Designing a minibinder against Cryptosporidium acylphosphatase

The target, acylphosphatase from Cryptosporidium: MLRCEFEVFGKVQGVSFRKYTFLKANELDIFGWCKNTSSGTVIGELEGDEDSVLKMIDFLKKEGSPGSVINKCVVSNSQTVTEHVFDSFRIKM

The starting binder: MPTDEQIRRALLELLDFATEYMLQKAKRKKYDHVAMRLNIRREGDDYVFTAPLRFSRGGREEEVPITLRLYGSGDKEIRAN

Folding the sequences together gives this model.
């Protein structure tokens, strides 16, 4: 399994970005969380099968929500893990 | 303790997420029936809202609970599981 952190920049607040992130994460069996920041970005963590995490990152970089504009997605602190830290995908508000 | 407005807002947010979940799932499969229930309970200073979505197809059923937890602080979390 992989675990990593992300931050998405662009028009990503007030456009249902966290909702679509949640929906995609559940489709891909990704655990973790996402949250709006005071700086206008969306941050979170992803945990899951390597292939699924890579597909999730591709979604965050290229698709997002219908009203969103994604300028960039920074992925950091990638690590291979053998045990779950998360048990679901949560939107933190 | 959450205010009445926070409770009302949390319920509306749960319903919005549950509706979108249902619509996205319906794009992939044709269901005979989709039903939703609402359950609200207090756990200490928190409120827990659960919306079990039940999907029926050809006499088979599956259920996906969507849960919103409203913390006493006013913070919220939504999950499906």
């Amino acid at each position: 399994m992989l675990r990593c952190e992300f931050e998405v920049f662009g028009k990503v607040q007030g456009v249902s970005f966290r909702k679509y992130t949640f929906l995609k994460a559940n489709e891909l069996d990704i655990f973790g969380w996402c949250k709006n920041t005071s700086s206008g970005t969306v941050i979170g963590e992803l945990e899951g099968d390597e292939d699924s995490v890579l597909k999730m990152i591709d979604f965050l970089k290229k698709e997002g929500s219908p009203g969103s504009v994604i300028n960039k997605c920074v992925v950091s602190n990638s690590q291979t893990v053998t045990e779950h830290v998360f048990d679901s995908f949560r939107i933190k508000m | 303790m959450p205010t009445d407005e926070q409770i009302r807002r949390a319920l509306l947010e749960l319903l919005d997420f549950a509706t979108e979940y249902m619509l996205q799932k319906a794009k992939r499969k044709k269901y005979d029936h989709v039903a939703m229930r609402l359950n609200i309970r207090r756990e200490g200073d928190d409120y827990v809202f659960t919306a079990p979505l039940r999907f029926s197809r050809g006499g088979r059923e599956e259920e996906v609970p969507i849960t919103l937890r409203l913390y006493g602080s006013g913070d919220k979390e939504i999950r499906a599981n």

The target site spans a helical face (R18, K19, F22, L23, N26 and E27), the loop residue S88, and a strand running from F89 to M93. The binder meets it with its first helix and its fifth strand. Every structure and binding effect described here is computed, and none is measured. Each design is compared with the baseline, the best binder up to that point. Mutated positions always belong to the binder.

1. The binder's F17 rests against the target's K19, F22 and I91, and its R28 forms a salt bridge with the target's E27. What do F to D at position 17 and R to W at position 28 do to the strength of the complex? Prediction: They weaken it. No reliable bound arrangement emerges. Putting a charge on a hydrophobic patch is a plausible cause, though the loss of R28 may contribute.

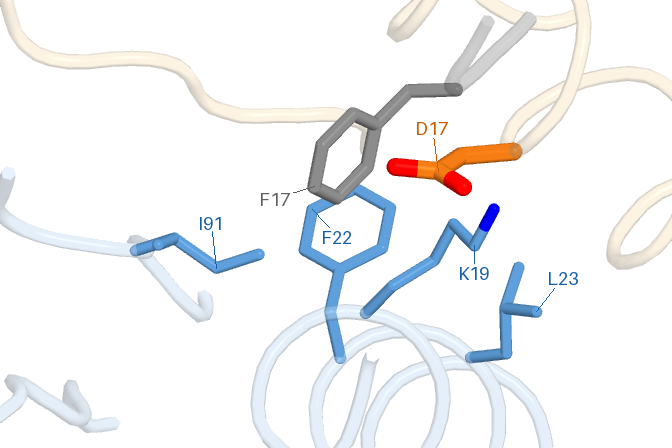
F to D at position 17, overlaid on the baseline pose near target K19, F22, L23 and I91, with the old side chain gray, the new one orange and target residues blue. In every panel, a dashed line is a polar contact in that particular model; the text follows the consensus of the predictions, so the two can differ.

2. The binder's Q24 grazes target Y20 and L23, and its N81 grazes target D87 and S88. Is this binder improved by Q to Y at position 24 with N to K at position 81? Prediction: It appears not; little changes. Y24 lies against target L23 and hydrogen-bonds to target E27, while K81 finds no lasting partner. Binder Y21 gains target F22, but binder E20 and I78 each lose some packing, so the changes may cancel.

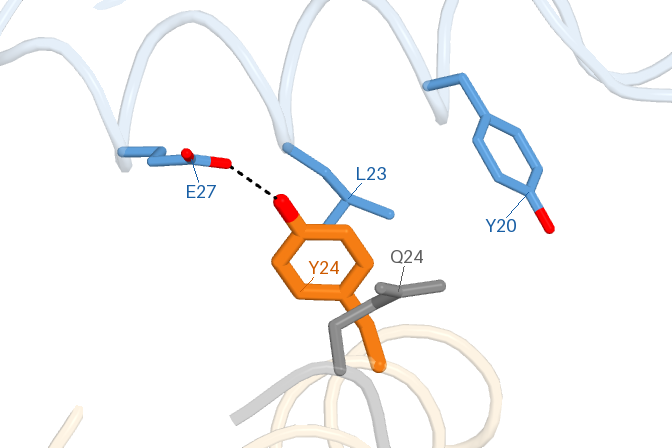
Q to Y at position 24, with target Y20, L23 and E27.

3. Binder E20 lies against target K19 and L23, and binder E77 pairs with target R90 and touches K92. Binder R79 rests on target S88 and R90, while binder A80 skims target F22, N26 and F89. Would a variant with E to K at position 20, E to L at 77, R to T at 79 and A to W at 80 bind weaker than the baseline, or stronger? Prediction: Weaker, most likely. Its placement is uncertain. Removing two acids beside positive target residues could be responsible, as could the bulk of W80.

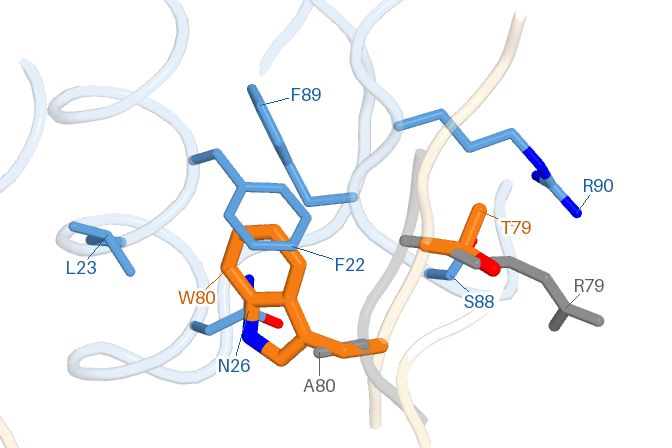
A to W at position 80 and R to T at 79, overlaid on the baseline pose near target F22, N26, F89 and R90.

4. Binder K76 packs against target M93 and shares a backbone hydrogen bond with it, next to the salt bridge from binder E77 to target R90. What do K to R at position 76 and E to K at position 77 do to binding? Prediction: They weaken it. The model cannot settle on a complex. The charge reversal is the likelier cause, since it would put a positive side chain beside target R90 and K92.

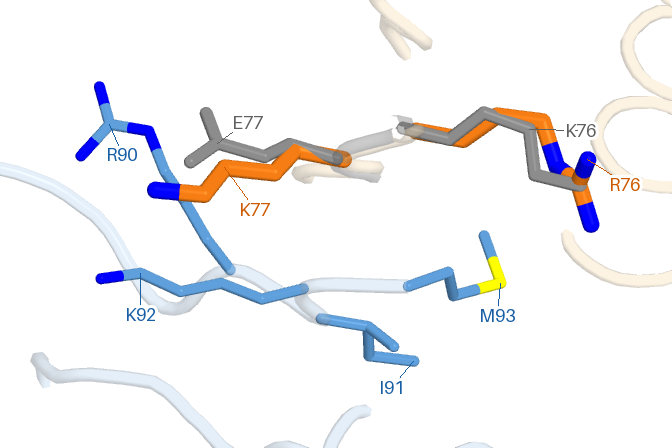
K to R at position 76 and E to K at 77, overlaid on the baseline pose near target R90, K92 and M93.

5. Binder R28 pairs with target E27, whereas binder R79 touches target S88 and sits close to the like charge of R90. Is the binder improved by R to F at position 28 with R to A at position 79? Prediction: It appears not; binding stays about level. F28 makes no consistent contact, and A79 only brushes the target. Either both arginines matter little, or relief from repulsion offsets the lost salt bridge.

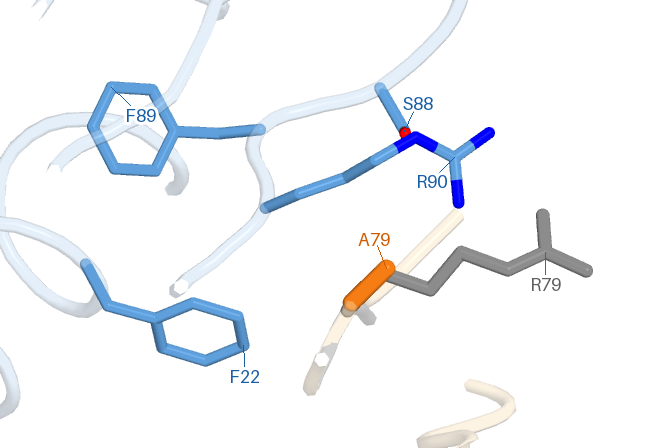
R to A at position 79, with target F22, S88, F89 and R90.

6. Binder D16 forms a salt bridge with target K19, and binder D75 just reaches target M93. Would D to S at both positions 16 and 75 make binding weaker or stronger? Prediction: Probably neither; roughly equal. S16 hydrogen-bonds to target K19, and S75 remains peripheral. A neutral polar partner seems adequate for this lysine.

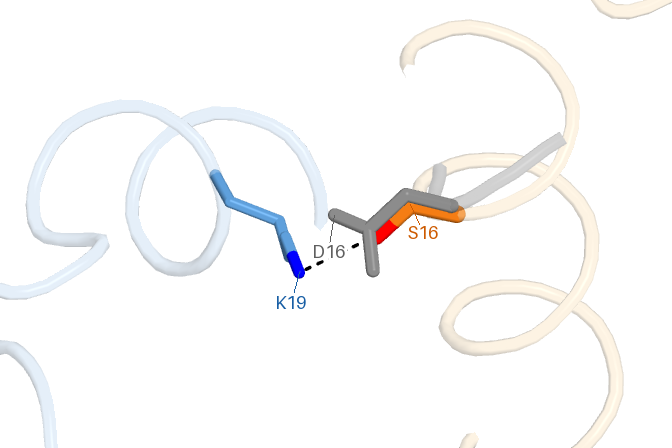
D to S at position 16, with target K19.

7. Binder F17 covers target K19, F22 and I91, while binder K76 lies along target M93. What do F to R at position 17 and K to I at position 76 do to the complex? Prediction: They weaken it. No dependable docking is found. Both charges tried at position 17 now accompany a loss, suggesting that this patch prefers an uncharged side chain, although neither was tried alone.

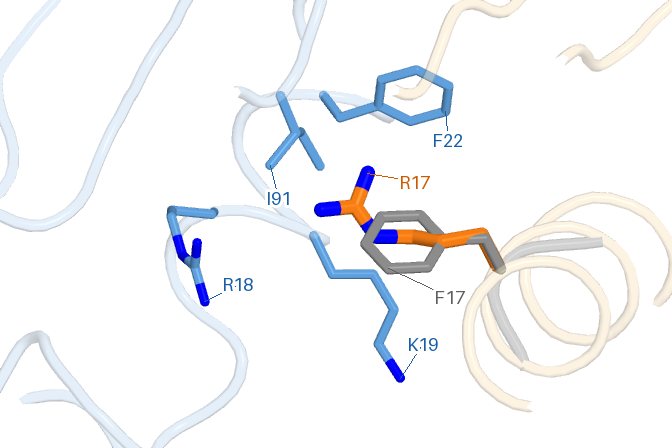
F to R at position 17, overlaid on the baseline pose near target R18, K19, F22 and I91.

8. Binder Y21 leans on target L23. Binder I78 packs against target F22 and M93, and its backbone hydrogen-bonds to target I91. Is the binder improved by Y to Q at position 21 with I to Y at position 78? Prediction: It appears not; binding worsens. The bound geometry is unclear. Tyrosine may be too large for position 78, and glutamine offers less hydrophobic surface at 21.

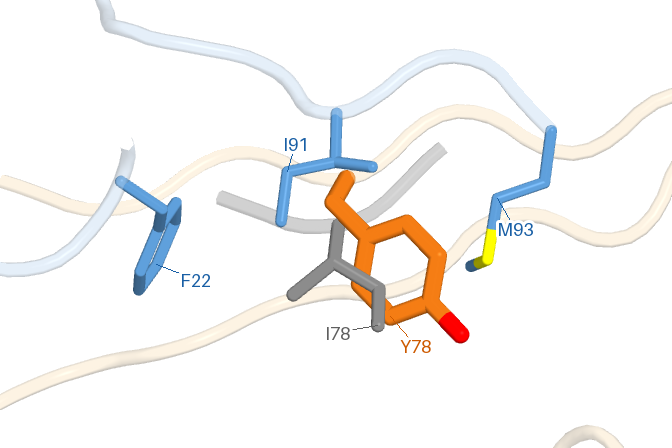
I to Y at position 78, overlaid on the baseline pose near target F22, I91 and M93.

9. Binder I78 contacts target F22, I91 and M93, and neighboring R79 lies on target S88 and the positive R90. Would I to L at position 78 with R to Y at position 79 bind weaker or stronger? Prediction: Much stronger, most likely. L78 keeps the backbone bond and packs against target F22 and I91. Y79 covers target S88 and R90, and binder Y21 gains target F22. A better aliphatic fit and an uncharged ring against the arginine may both help. This design becomes the baseline.

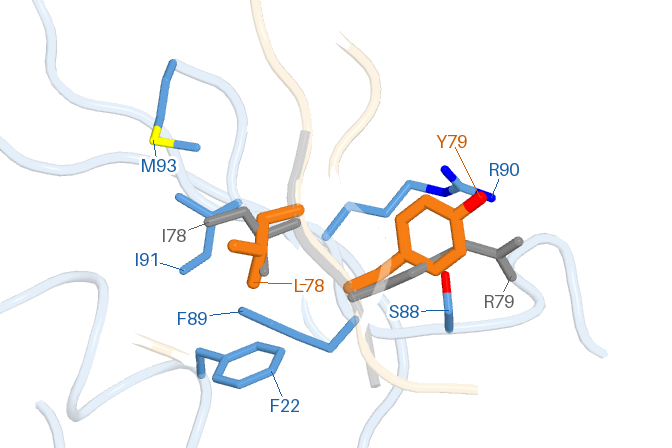
I to L at position 78 and R to Y at 79, with target F22, S88, R90, I91 and M93.

10. Binder Y79 rests on target S88 and R90, and binder N81 grazes target D87. What do Y to F at position 79 and N to R at position 81 do to binding strength? Prediction: Nothing notable. F79 keeps the same partners, and R81 has no persistent contact. The tyrosine hydroxyl therefore looks dispensable, and the baseline stands.

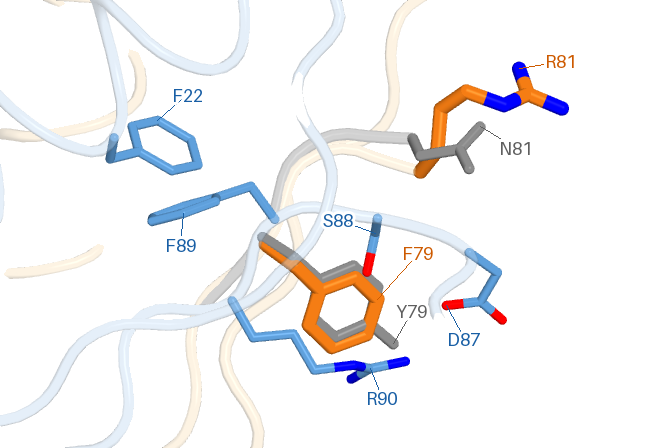
Y to F at position 79 and N to R at 81, with target D87, S88 and R90.

11. Binder K76 has backbone and packing contacts with target M93, while binder E77 bridges to target R90 and touches K92. Is the binder improved by K to L at position 76 with E to D at position 77? Prediction: It appears not; binding worsens sharply. L76 preserves both contacts, but D77 loses the salt bridge, and binder L78 stops packing against target I91. Aspartate has the same charge but is one carbon shorter, so reach probably matters, though L76 may share the blame.

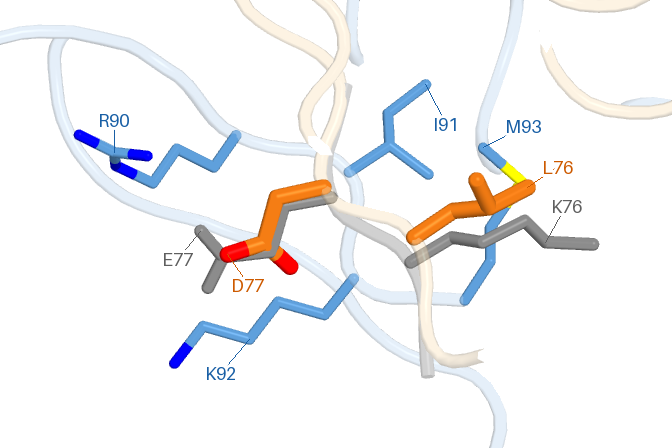
K to L at position 76 and E to D at 77, with target R90, I91, K92 and M93.

12. Binder E20 lies against target K19 and L23, while binder E43, in the second strand, has no regular target contact. Would E to A at position 20 with E to D at position 43 bind weaker or stronger? Prediction: Much stronger, most likely. A20 keeps both partners, and D43 still makes no steady contact. Binder Y21 loses its packing on target L23, as does binder E77 on target K92. The contacts do not explain the gain, though alanine favors helices and may spare the cost of burying an acid. Both mutations enter the baseline.

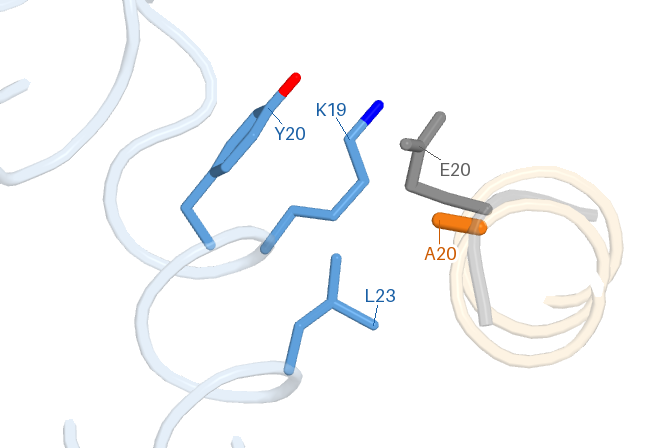
E to A at position 20, with target K19, Y20 and L23.

13. Binder F17 still sits on target K19, F22 and I91, and binder K76 on target M93. What do F to Y at position 17 and K to A at position 76 do to the complex? Prediction: They strengthen it. Y17 keeps those partners and adds target M93, which binder E13 now also touches. A76 retains its backbone bond and packing. The smaller residue may let the helix close around the methionine, but the two effects cannot be separated. Both are carried forward.

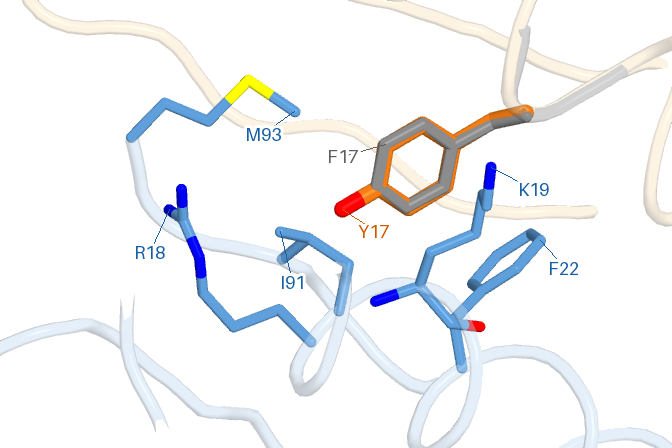
F to Y at position 17, with target K19, F22, I91 and M93.

14. Binder Y17 and L78 both contact target F22, I91 and M93, with Y17 also on target K19. Binder D75 skims target M93, and binder A80 packs against target F22. Is the binder improved by Y to W at position 17, D to W at 75, L to Q at 78 and A to Q at 80? Prediction: It appears not; binding worsens greatly. No trustworthy complex is modelled. Added bulk and polar amides could each disrupt the hydrophobic cluster.

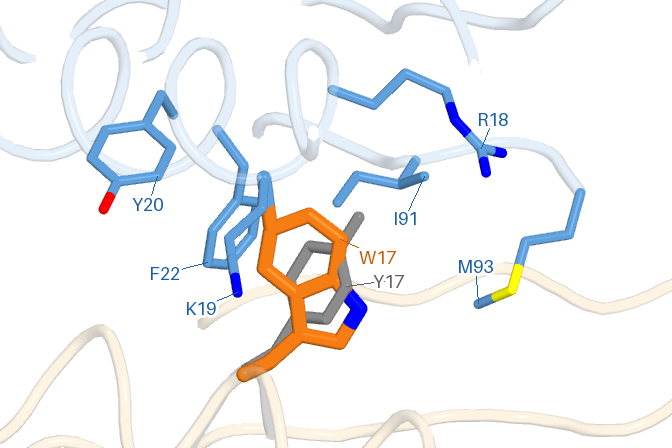
Y to W at position 17, overlaid on the baseline pose near target K19, F22, I91 and M93.

15. Binder Y21 now lies against target F22 and N26, while binder D75 remains at the fringe of target M93. Would Y to F at position 21 with D to E at position 75 bind weaker or stronger? Prediction: Probably neither; roughly equal. Both keep the same contacts, suggesting that position 21 can do without its hydroxyl. The baseline is unchanged.

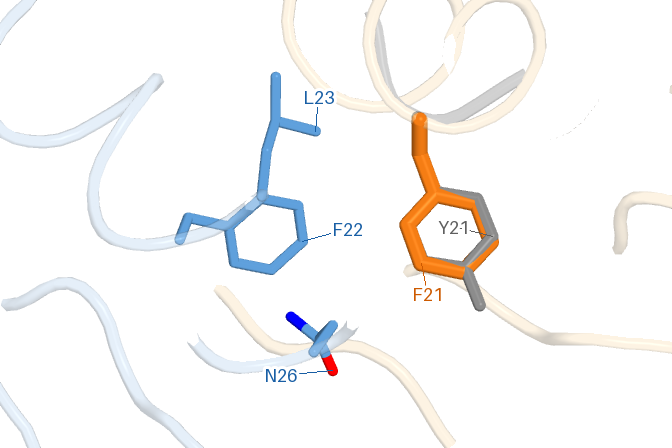
Y to F at position 21, with target F22, L23 and N26.

16. Binder R28 packs and forms a salt bridge with target E27, and binder L68, in the fourth strand, brushes target M93. What do R to Y at position 28 and L to R at position 68 do to binding? Prediction: They weaken it. Y28 scarcely reaches target E27, R68 only grazes target M93, and binder L78 loses its packing on target I91. Since design 5 tolerates losing R28, the new charge at 68 may matter as much as the missing salt bridge.

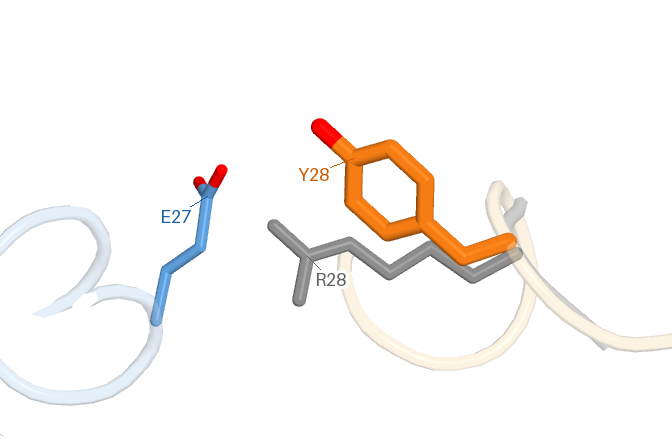
R to Y at position 28, with target E27.

17. Binder Y21 contacts target F22 and N26, and binder Q24 rests on target L23. Binder M1 and E61 have no steady target partners. Is the binder improved by M to G at position 1, Y to F at 21, Q to S at 24 and E to R at 61? Prediction: It appears so. F21 adds target L23, which S24 now only brushes. G1 and R61 make no lasting contact, and binder A76 loses its packing on target M93. F21 brings no gain in design 15, so the smaller S24 may give it room here, though the distant mutations could contribute. All four are kept.

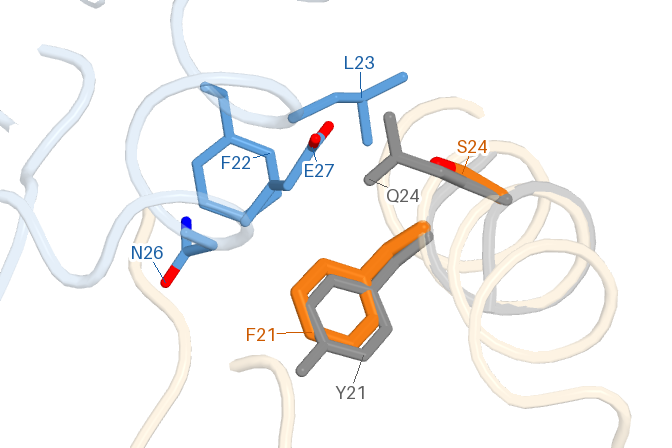
Y to F at position 21 and Q to S at 24, with target F22, L23, N26 and E27.

Design 17 is the best overall, with a confidently modelled interface and a predicted large improvement over the start.

Its sequence: GPTDEQIRRALLELLDYATAFMLSKAKRKKYDHVAMRLNIRRDGDDYVFTAPLRFSRGGRREEVPITLRLYGSGDAELYAN

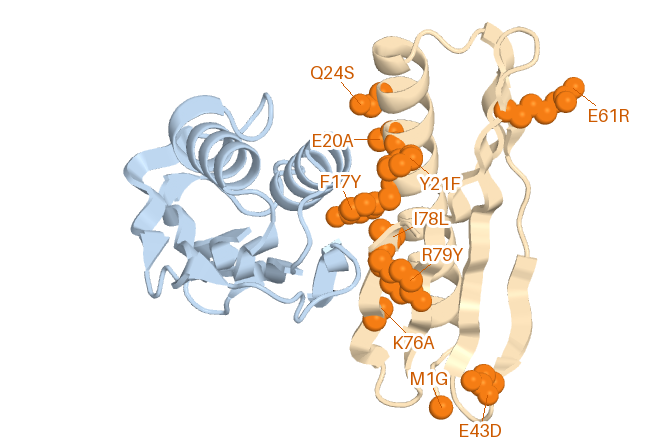
The final complex, with the target pale blue, the binder pale orange and side chains that differ from the start as orange spheres.

What does this target want from a binder? The predictions favor hydrophobic cover for the target's F22, L23, I91 and M93. On the binder's helix, that means tyrosine at 17, small alanine at 20 and an aromatic ring at 21, perhaps helped by a small residue at 24. Binder I66 and A80 complete the packing around target F22.

Along the binder's fifth strand, they favor backbone hydrogen bonds from positions 76 and 78 to target M93 and I91, with alanine at 76 and leucine at 78. Target R90 appears best served by glutamate at binder position 77 and tyrosine or phenylalanine at 79. Binder position 16 accepts aspartate or serine beside target K19, while 75 and 81 seem permissive.

The predictions argue against a charge or tryptophan at binder position 17, tyrosine or glutamine at 78, large residues at 80, and shortening, neutralizing or reversing the acid at 77. Every design changes several residues together, so these preferences remain inferences.